Mutating a minibinder against a DUF815 domain-containing protein

The target is a DUF815 domain-containing protein from Brachyspira innocens.

Target sequence: EDTIQQIMSLTNRFGIIITFQRPDKDLFVDIVLSYAKENNINMDKEELIKQAESYAIRSAGRSPRVAKQFIETLL

Starting minibinder: QTPIFKAKMTVLVRESGSETWEERDATFEVDKDGNSRYIFSKPLPPKFKAITDDAGNDAVTVTRNAKGEIVSVTIPDDPNGPDAMTIQFPNAQ

All structures here are modelled, and the effects on binding are predicted from those models, not measured.

Round 1 makes the binder loop mutation D78->Y, and the result is expected to be a stronger binder. The aspartate has no lasting contact with the target. The tyrosine lies against target Q21, R22, P23 and S63 and hydrogen bonds to the Q21 backbone, so its ring probably covers surface the short acid cannot reach. The backbones of binder P76 and P79 gain hydrogen bonds to target R65 and R22 respectively, while binder D77 loses its salt bridge to R65. This design becomes the parent.

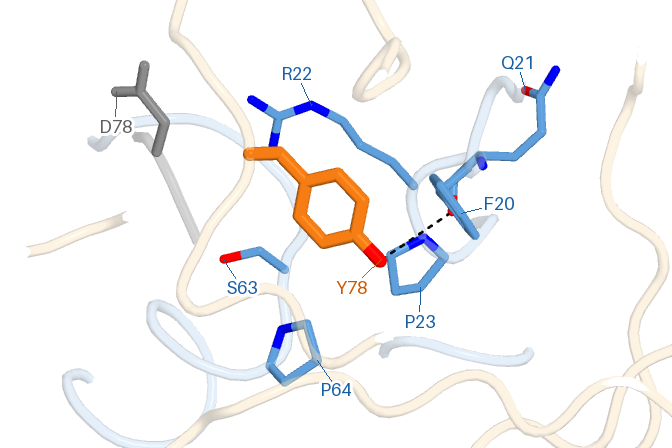
D78->Y beside target Q21, R22, P23 and S63, with the old side chain gray, the new one orange and target residues blue. In every panel, a dashed line is a polar contact in that particular model; some don't hold up in repeat predictions, and the text doesn't count them.

Round 2 pairs F5->M with D83->E and ranks about level with the parent. On the binder's first strand, methionine still covers target L27 and I31, trading D30 for S34. Loop position 83 keeps a backbone hydrogen bond to target R22. Both look like workable substitutes, but neither is kept.

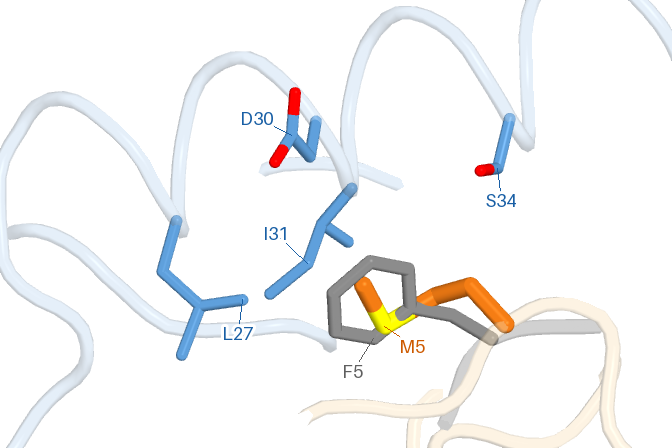
F5->M with target L27, D30, I31 and S34.

In round 3, P79->D is computed to be unfavorable. The proline's backbone hydrogen bonds to target R22, whereas the aspartate only grazes R22 and R65, despite their opposite charge. The bond from binder N35 to target R65 also goes, although binder D77 regains its salt bridge. Proline's rigidity may be what holds this loop in position.

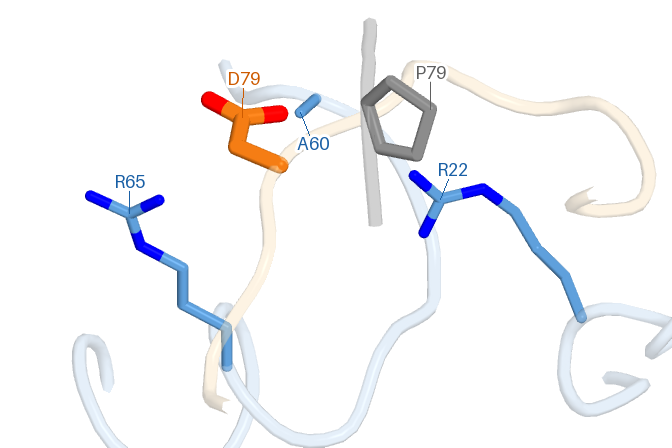
P79->D near target R22 and R65.

Round 4 brings R14->W and D33->E, with no clear change in rank. The tryptophan preserves the first strand's backbone bond to target I17 and adds contact with target I7, T11 and I17. In the loop, the glutamate loses the backbone bond that D33 makes to target R65. A gain and a loss may cancel here, and the parent is unchanged.

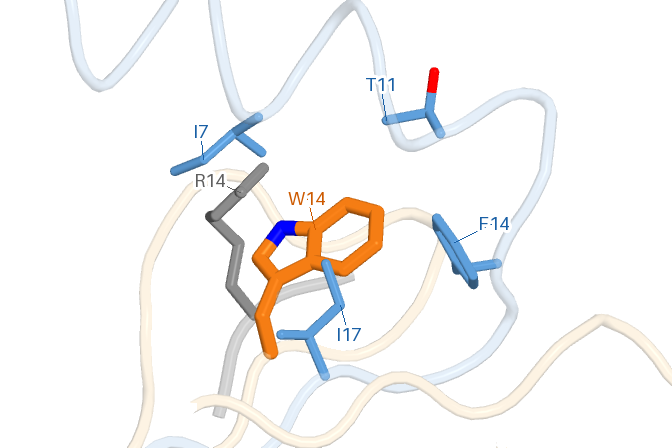
R14->W with target I7, T11 and I17.

With F5->L and F89->Y, the round 5 variant underperforms in silico. Leucine touches the same target residues as F5. On the binder's sixth strand, tyrosine keeps its backbone bond to target I16 and adds one to G15, but its ring leaves I16 and rests only on I18. Binder N35 and P76 also lose their bonds to target R65. A hydroxyl may sit poorly among isoleucines, though either mutation could be responsible.

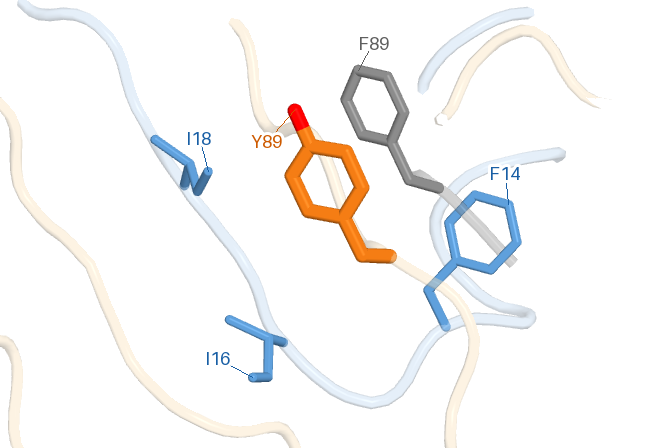
F89->Y with target F14, I16 and I18.

Round 6 tries Q88->M with F89->W, which is computed to be roughly neutral. Methionine rests on target I17 as the glutamine does, and tryptophan keeps both the backbone bond to target I16 and the contact with I16 and I18. Position 89 evidently has room for a larger, mostly nonpolar ring, but the pair is not carried forward.

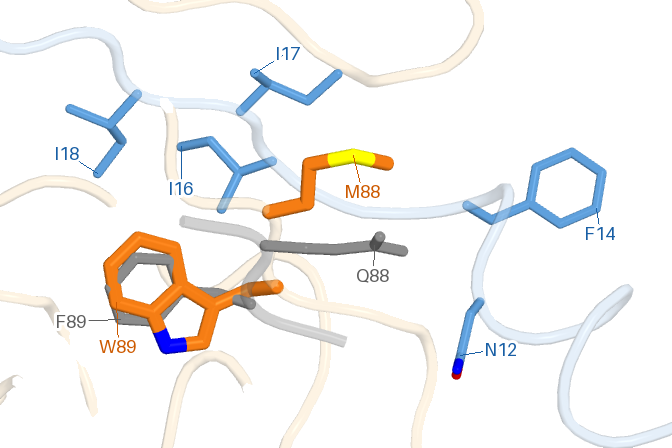
F89->W and Q88->M with target I16, I17 and I18.

S36->A, in round 7, ranks far lower than the parent. This serine on the binder's third strand only brushes target P64, and the alanine makes no persistent contact, which hardly explains so large a drop. Binder N35 and P76 both lose their bonds to target R65, so the hydroxyl may support the surrounding binder structure.

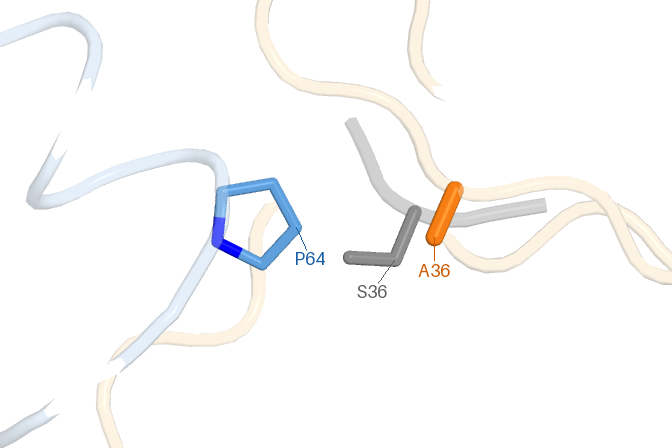
S36->A near target P64.

Round 8 makes T86->S and performs much like the parent in silico. Both side chains hydrogen bond from the sixth strand to target T19, suggesting that the hydroxyl does the work and the methyl is dispensable. The parent keeps threonine.

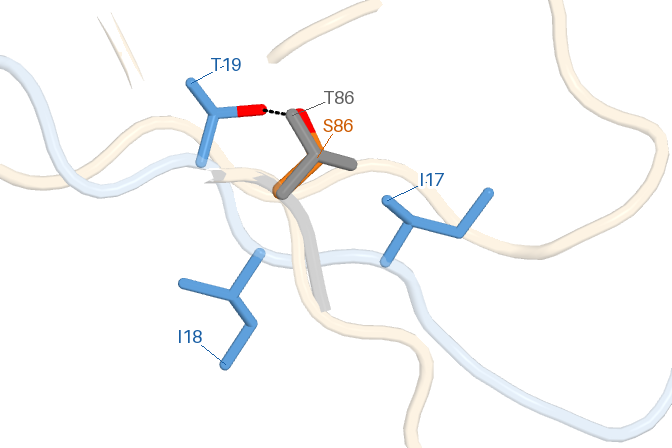
T86->S beside target T19.

Round 9 combines F5->L with W21->Q and is expected to be a much weaker binder. W21, in a binder loop, lies over target I17 and T19, while the glutamine finds no stable partner. The binder docks differently, with L5 now against target F20, L27 and P64. Since L5 keeps its usual contacts in round 5, losing the tryptophan is a plausible cause, but W21->Q is never tested alone.

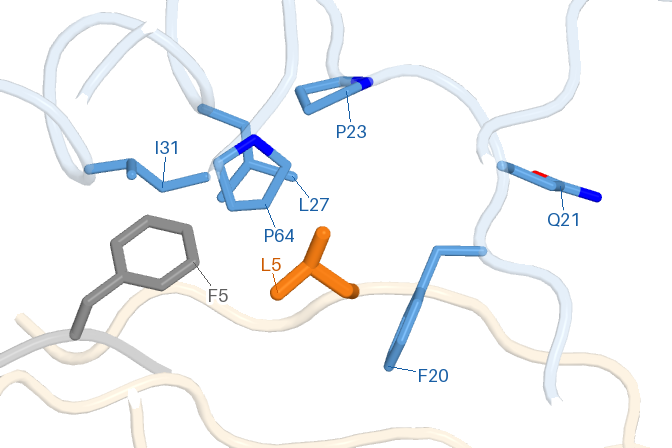
F5->L near target F20, L27 and P64, with the old binder laid onto the new pose.

In round 10, A7->E plus P76->F is computed to be strongly unfavorable. The small alanine on the first strand skims target L27, and the glutamate brings a negative charge close to target D30. The phenylalanine loses the loop proline's backbone bond to target R65. The binder shifts, and its V73 and I75 come off target F20. Charge repulsion and a disturbed loop could both contribute.

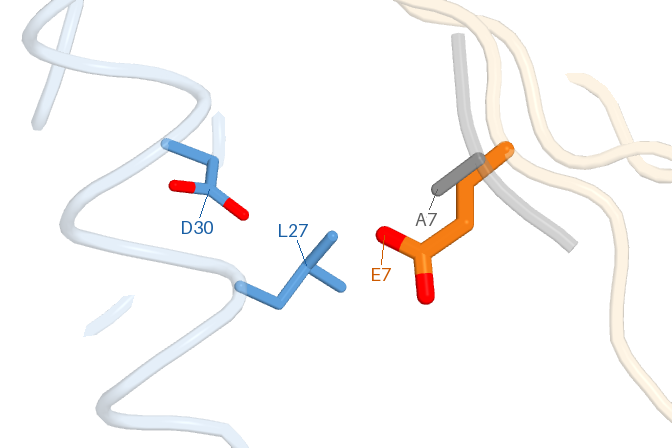
A7->E with target L27 and D30.

Round 11, L12->M with F28->A, ranks lower. Position 12 keeps its backbone bond to target T19. On the binder's second strand, however, F28 covers target L27 and I31, and alanine is too short to reach them. That lost hydrophobic contact is the likelier explanation, although the mutations are not separated.

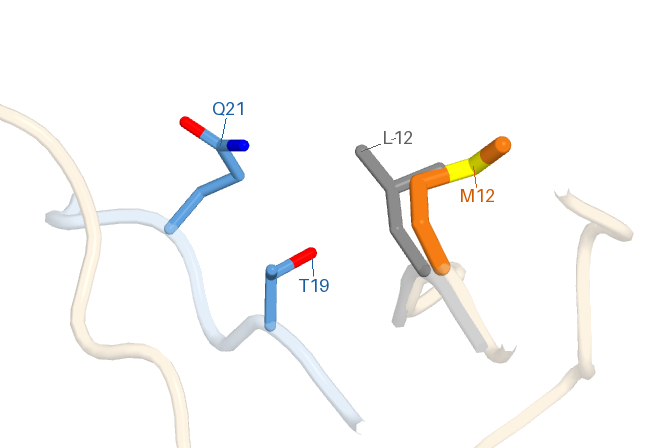
L12->M with target T19 and Q21.

Round 12 introduces D77->E and P82->G, and the variant outperforms the parent in silico. Like the aspartate, the glutamate hydrogen bonds to target S63 and leans on R65. P82 only grazes target R22, whereas the glycine's backbone hydrogen bonds to it, perhaps because the loop can now bend more freely. Binder G34 also gains a backbone bond to target R65. Neither mutation can be credited alone, and both join Y78 in the new parent.

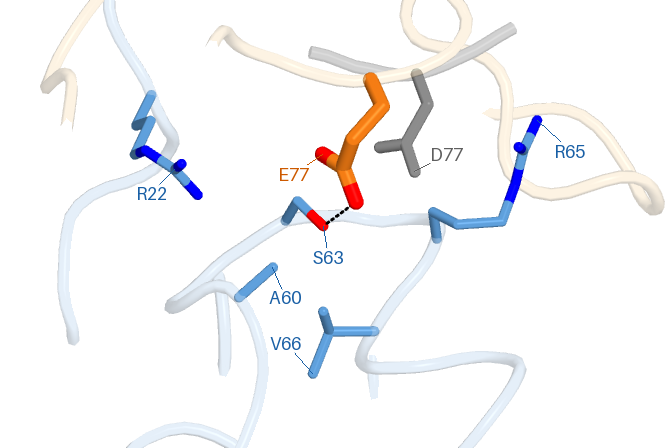
D77->E with target R22, S63 and R65.

For round 13, I4->A and F5->N together rank far lower. In the parent, I4 sits against target S34 and Y35, and F5 against L27, D30 and I31, all on a helix. The variant cannot be placed on the target with confidence. Shrinking one hydrophobic side chain and making its neighbor polar probably removes an anchor.

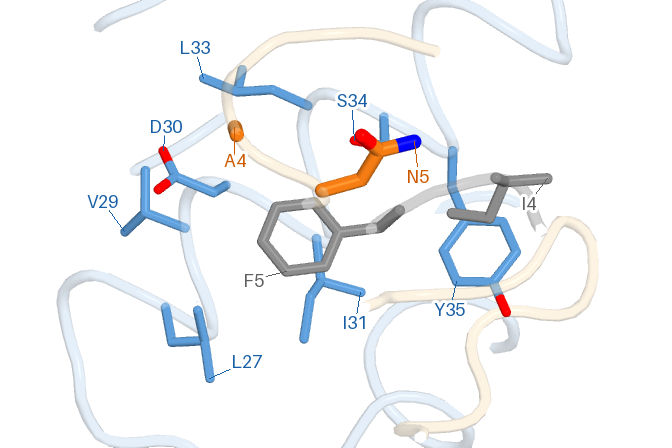
I4->A and F5->N near target L27, I31, S34 and Y35, with the variant laid onto the earlier pose.

Y78->L, the round 14 mutation, is expected to give a much weaker binder. The tyrosine spans target Q21, R22, P23 and S63, but leucine only just reaches R22. Binder D33, G34 and N35 lose their bonds to target R65 as well. Together with round 1, this suggests that the site needs tyrosine's broad ring and perhaps its hydroxyl, with hydrophobicity alone falling short.

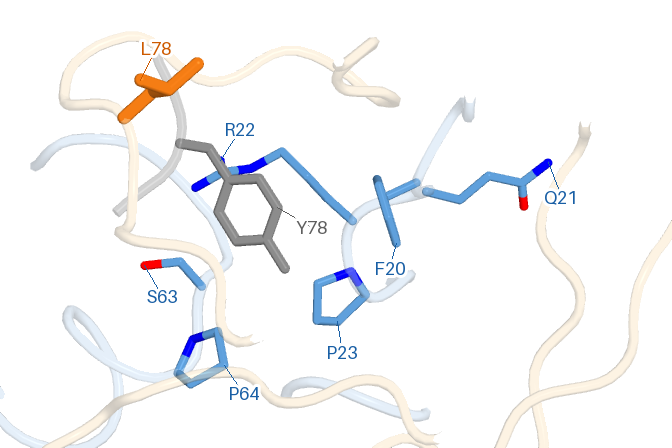
Y78->L with target Q21, R22, P23 and S63.

Round 15 has Q88->H and P90->S, and ranks about the same as the parent. Histidine settles against target I17 somewhat more than the glutamine does, while loop position 90 stays at the fringe near target G15. Both positions seem tolerant, and neither mutation is kept.

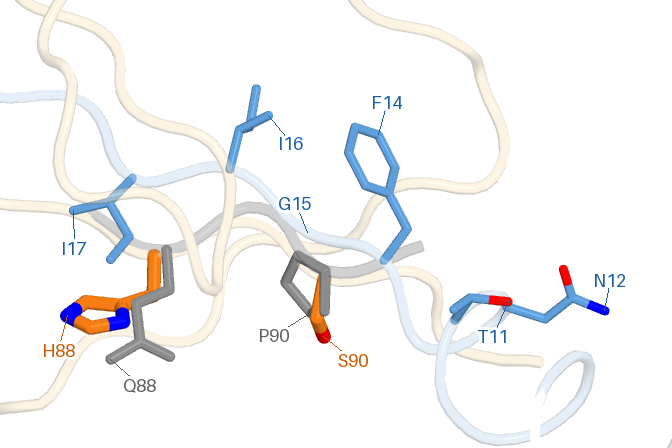
Q88->H and P90->S with target F14, G15, I16 and I17.

In round 16, V11->I is computed to make little difference. Either branched side chain reaches from the first strand to target I18 and F20, so the extra carbon apparently fits without adding much. Valine stays.

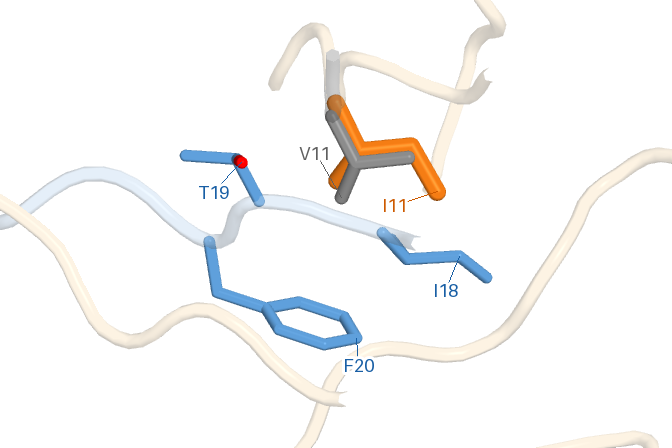
V11->I with target I18, T19 and F20.

Round 17 tests D83->F, which underperforms badly in silico. The backbone bond to target R22 disappears, the ring makes only glancing contact with target F20 and Q21, and binder D33, G34 and N35 let go of target R65. Given that glutamate is tolerated in round 2, an acidic or polar residue may help this loop keep its shape beside the arginine.

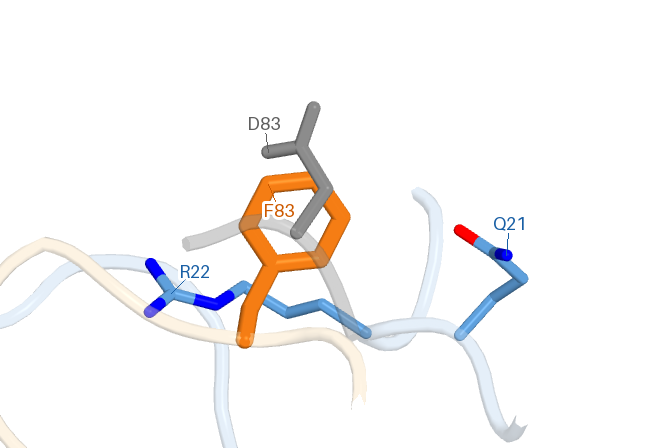
D83->F near target Q21 and R22.

Round 18 changes the binder's last residue, Q93->N, and ranks far lower. Neither amide has a sustained contact with the target, yet the binder shifts, its V11 leaving target I18 and its F28 leaving target L27 and I31. The local contacts do not explain this, so I would draw no chemical rule from it.

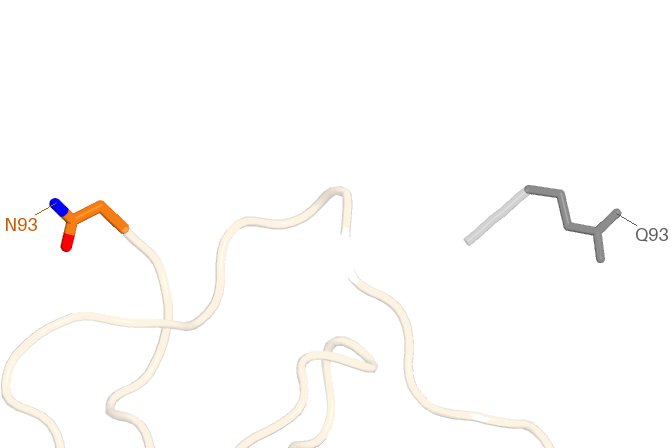
Q93->N, with the old binder laid onto the new pose and no target residue close enough to draw.

Round 19 applies R14->E and E77->R, a pair computed to be strongly unfavorable. The parent's R14 makes a backbone bond to target I17, and its E77 engages target S63 and R65. No reliable docking emerges for the variant. An arginine at 77 would plausibly repel R65, though the charge reversal at 14 may also matter.

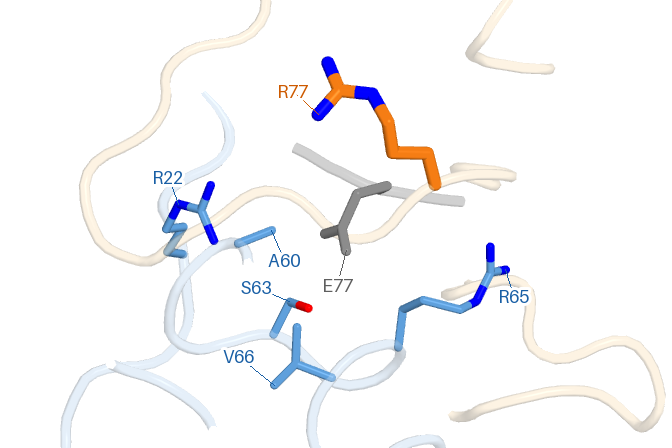
E77->R near target R22, S63 and R65, with the variant laid onto the earlier pose.

The best design overall is the round 12 parent, carrying D77->E, D78->Y and P82->G. It has a confidently modelled interface and is expected to be a much stronger binder than the start.

Final sequence: QTPIFKAKMTVLVRESGSETWEERDATFEVDKDGNSRYIFSKPLPPKFKAITDDAGNDAVTVTRNAKGEIVSVTIPEYPNGGDAMTIQFPNAQ

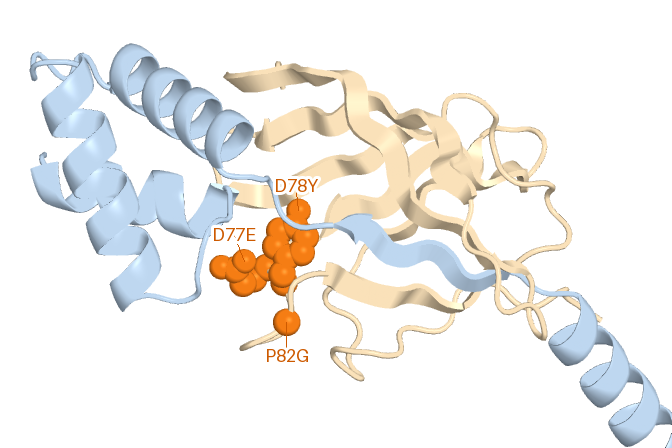
The final complex, with the target pale blue, the binder pale orange and side chains that differ from the start as orange spheres.

For this target, the predictions favor backbone pairing along its I16 to F20 strand, through binder positions 12, 14, 85, 87 and 89. Hydrophobic binder side chains should cover that strand: valine or isoleucine at 11, phenylalanine or tryptophan at 89, and probably tryptophan at 21. A small hydroxyl residue at 86 suits target T19. The target helix bearing L27, I31 and Y35 appears to want bulky nonpolar partners at binder 4, 5 and 28.

Around target R22, S63 and R65, the predictions favor a binder loop with tyrosine at 78, prolines at 76 and 79, acids at 77 and 83, and glycine at 82 alongside E77. Binder S36 is worth keeping, as are the bonds from binder 33 to 35 to target R65, which often vanish in lower-ranked variants. They disfavor stripping the hydrophobic anchors, leucine at 78 and phenylalanine at 83, and, less certainly, an acid facing target D30 or a positive charge facing target R65.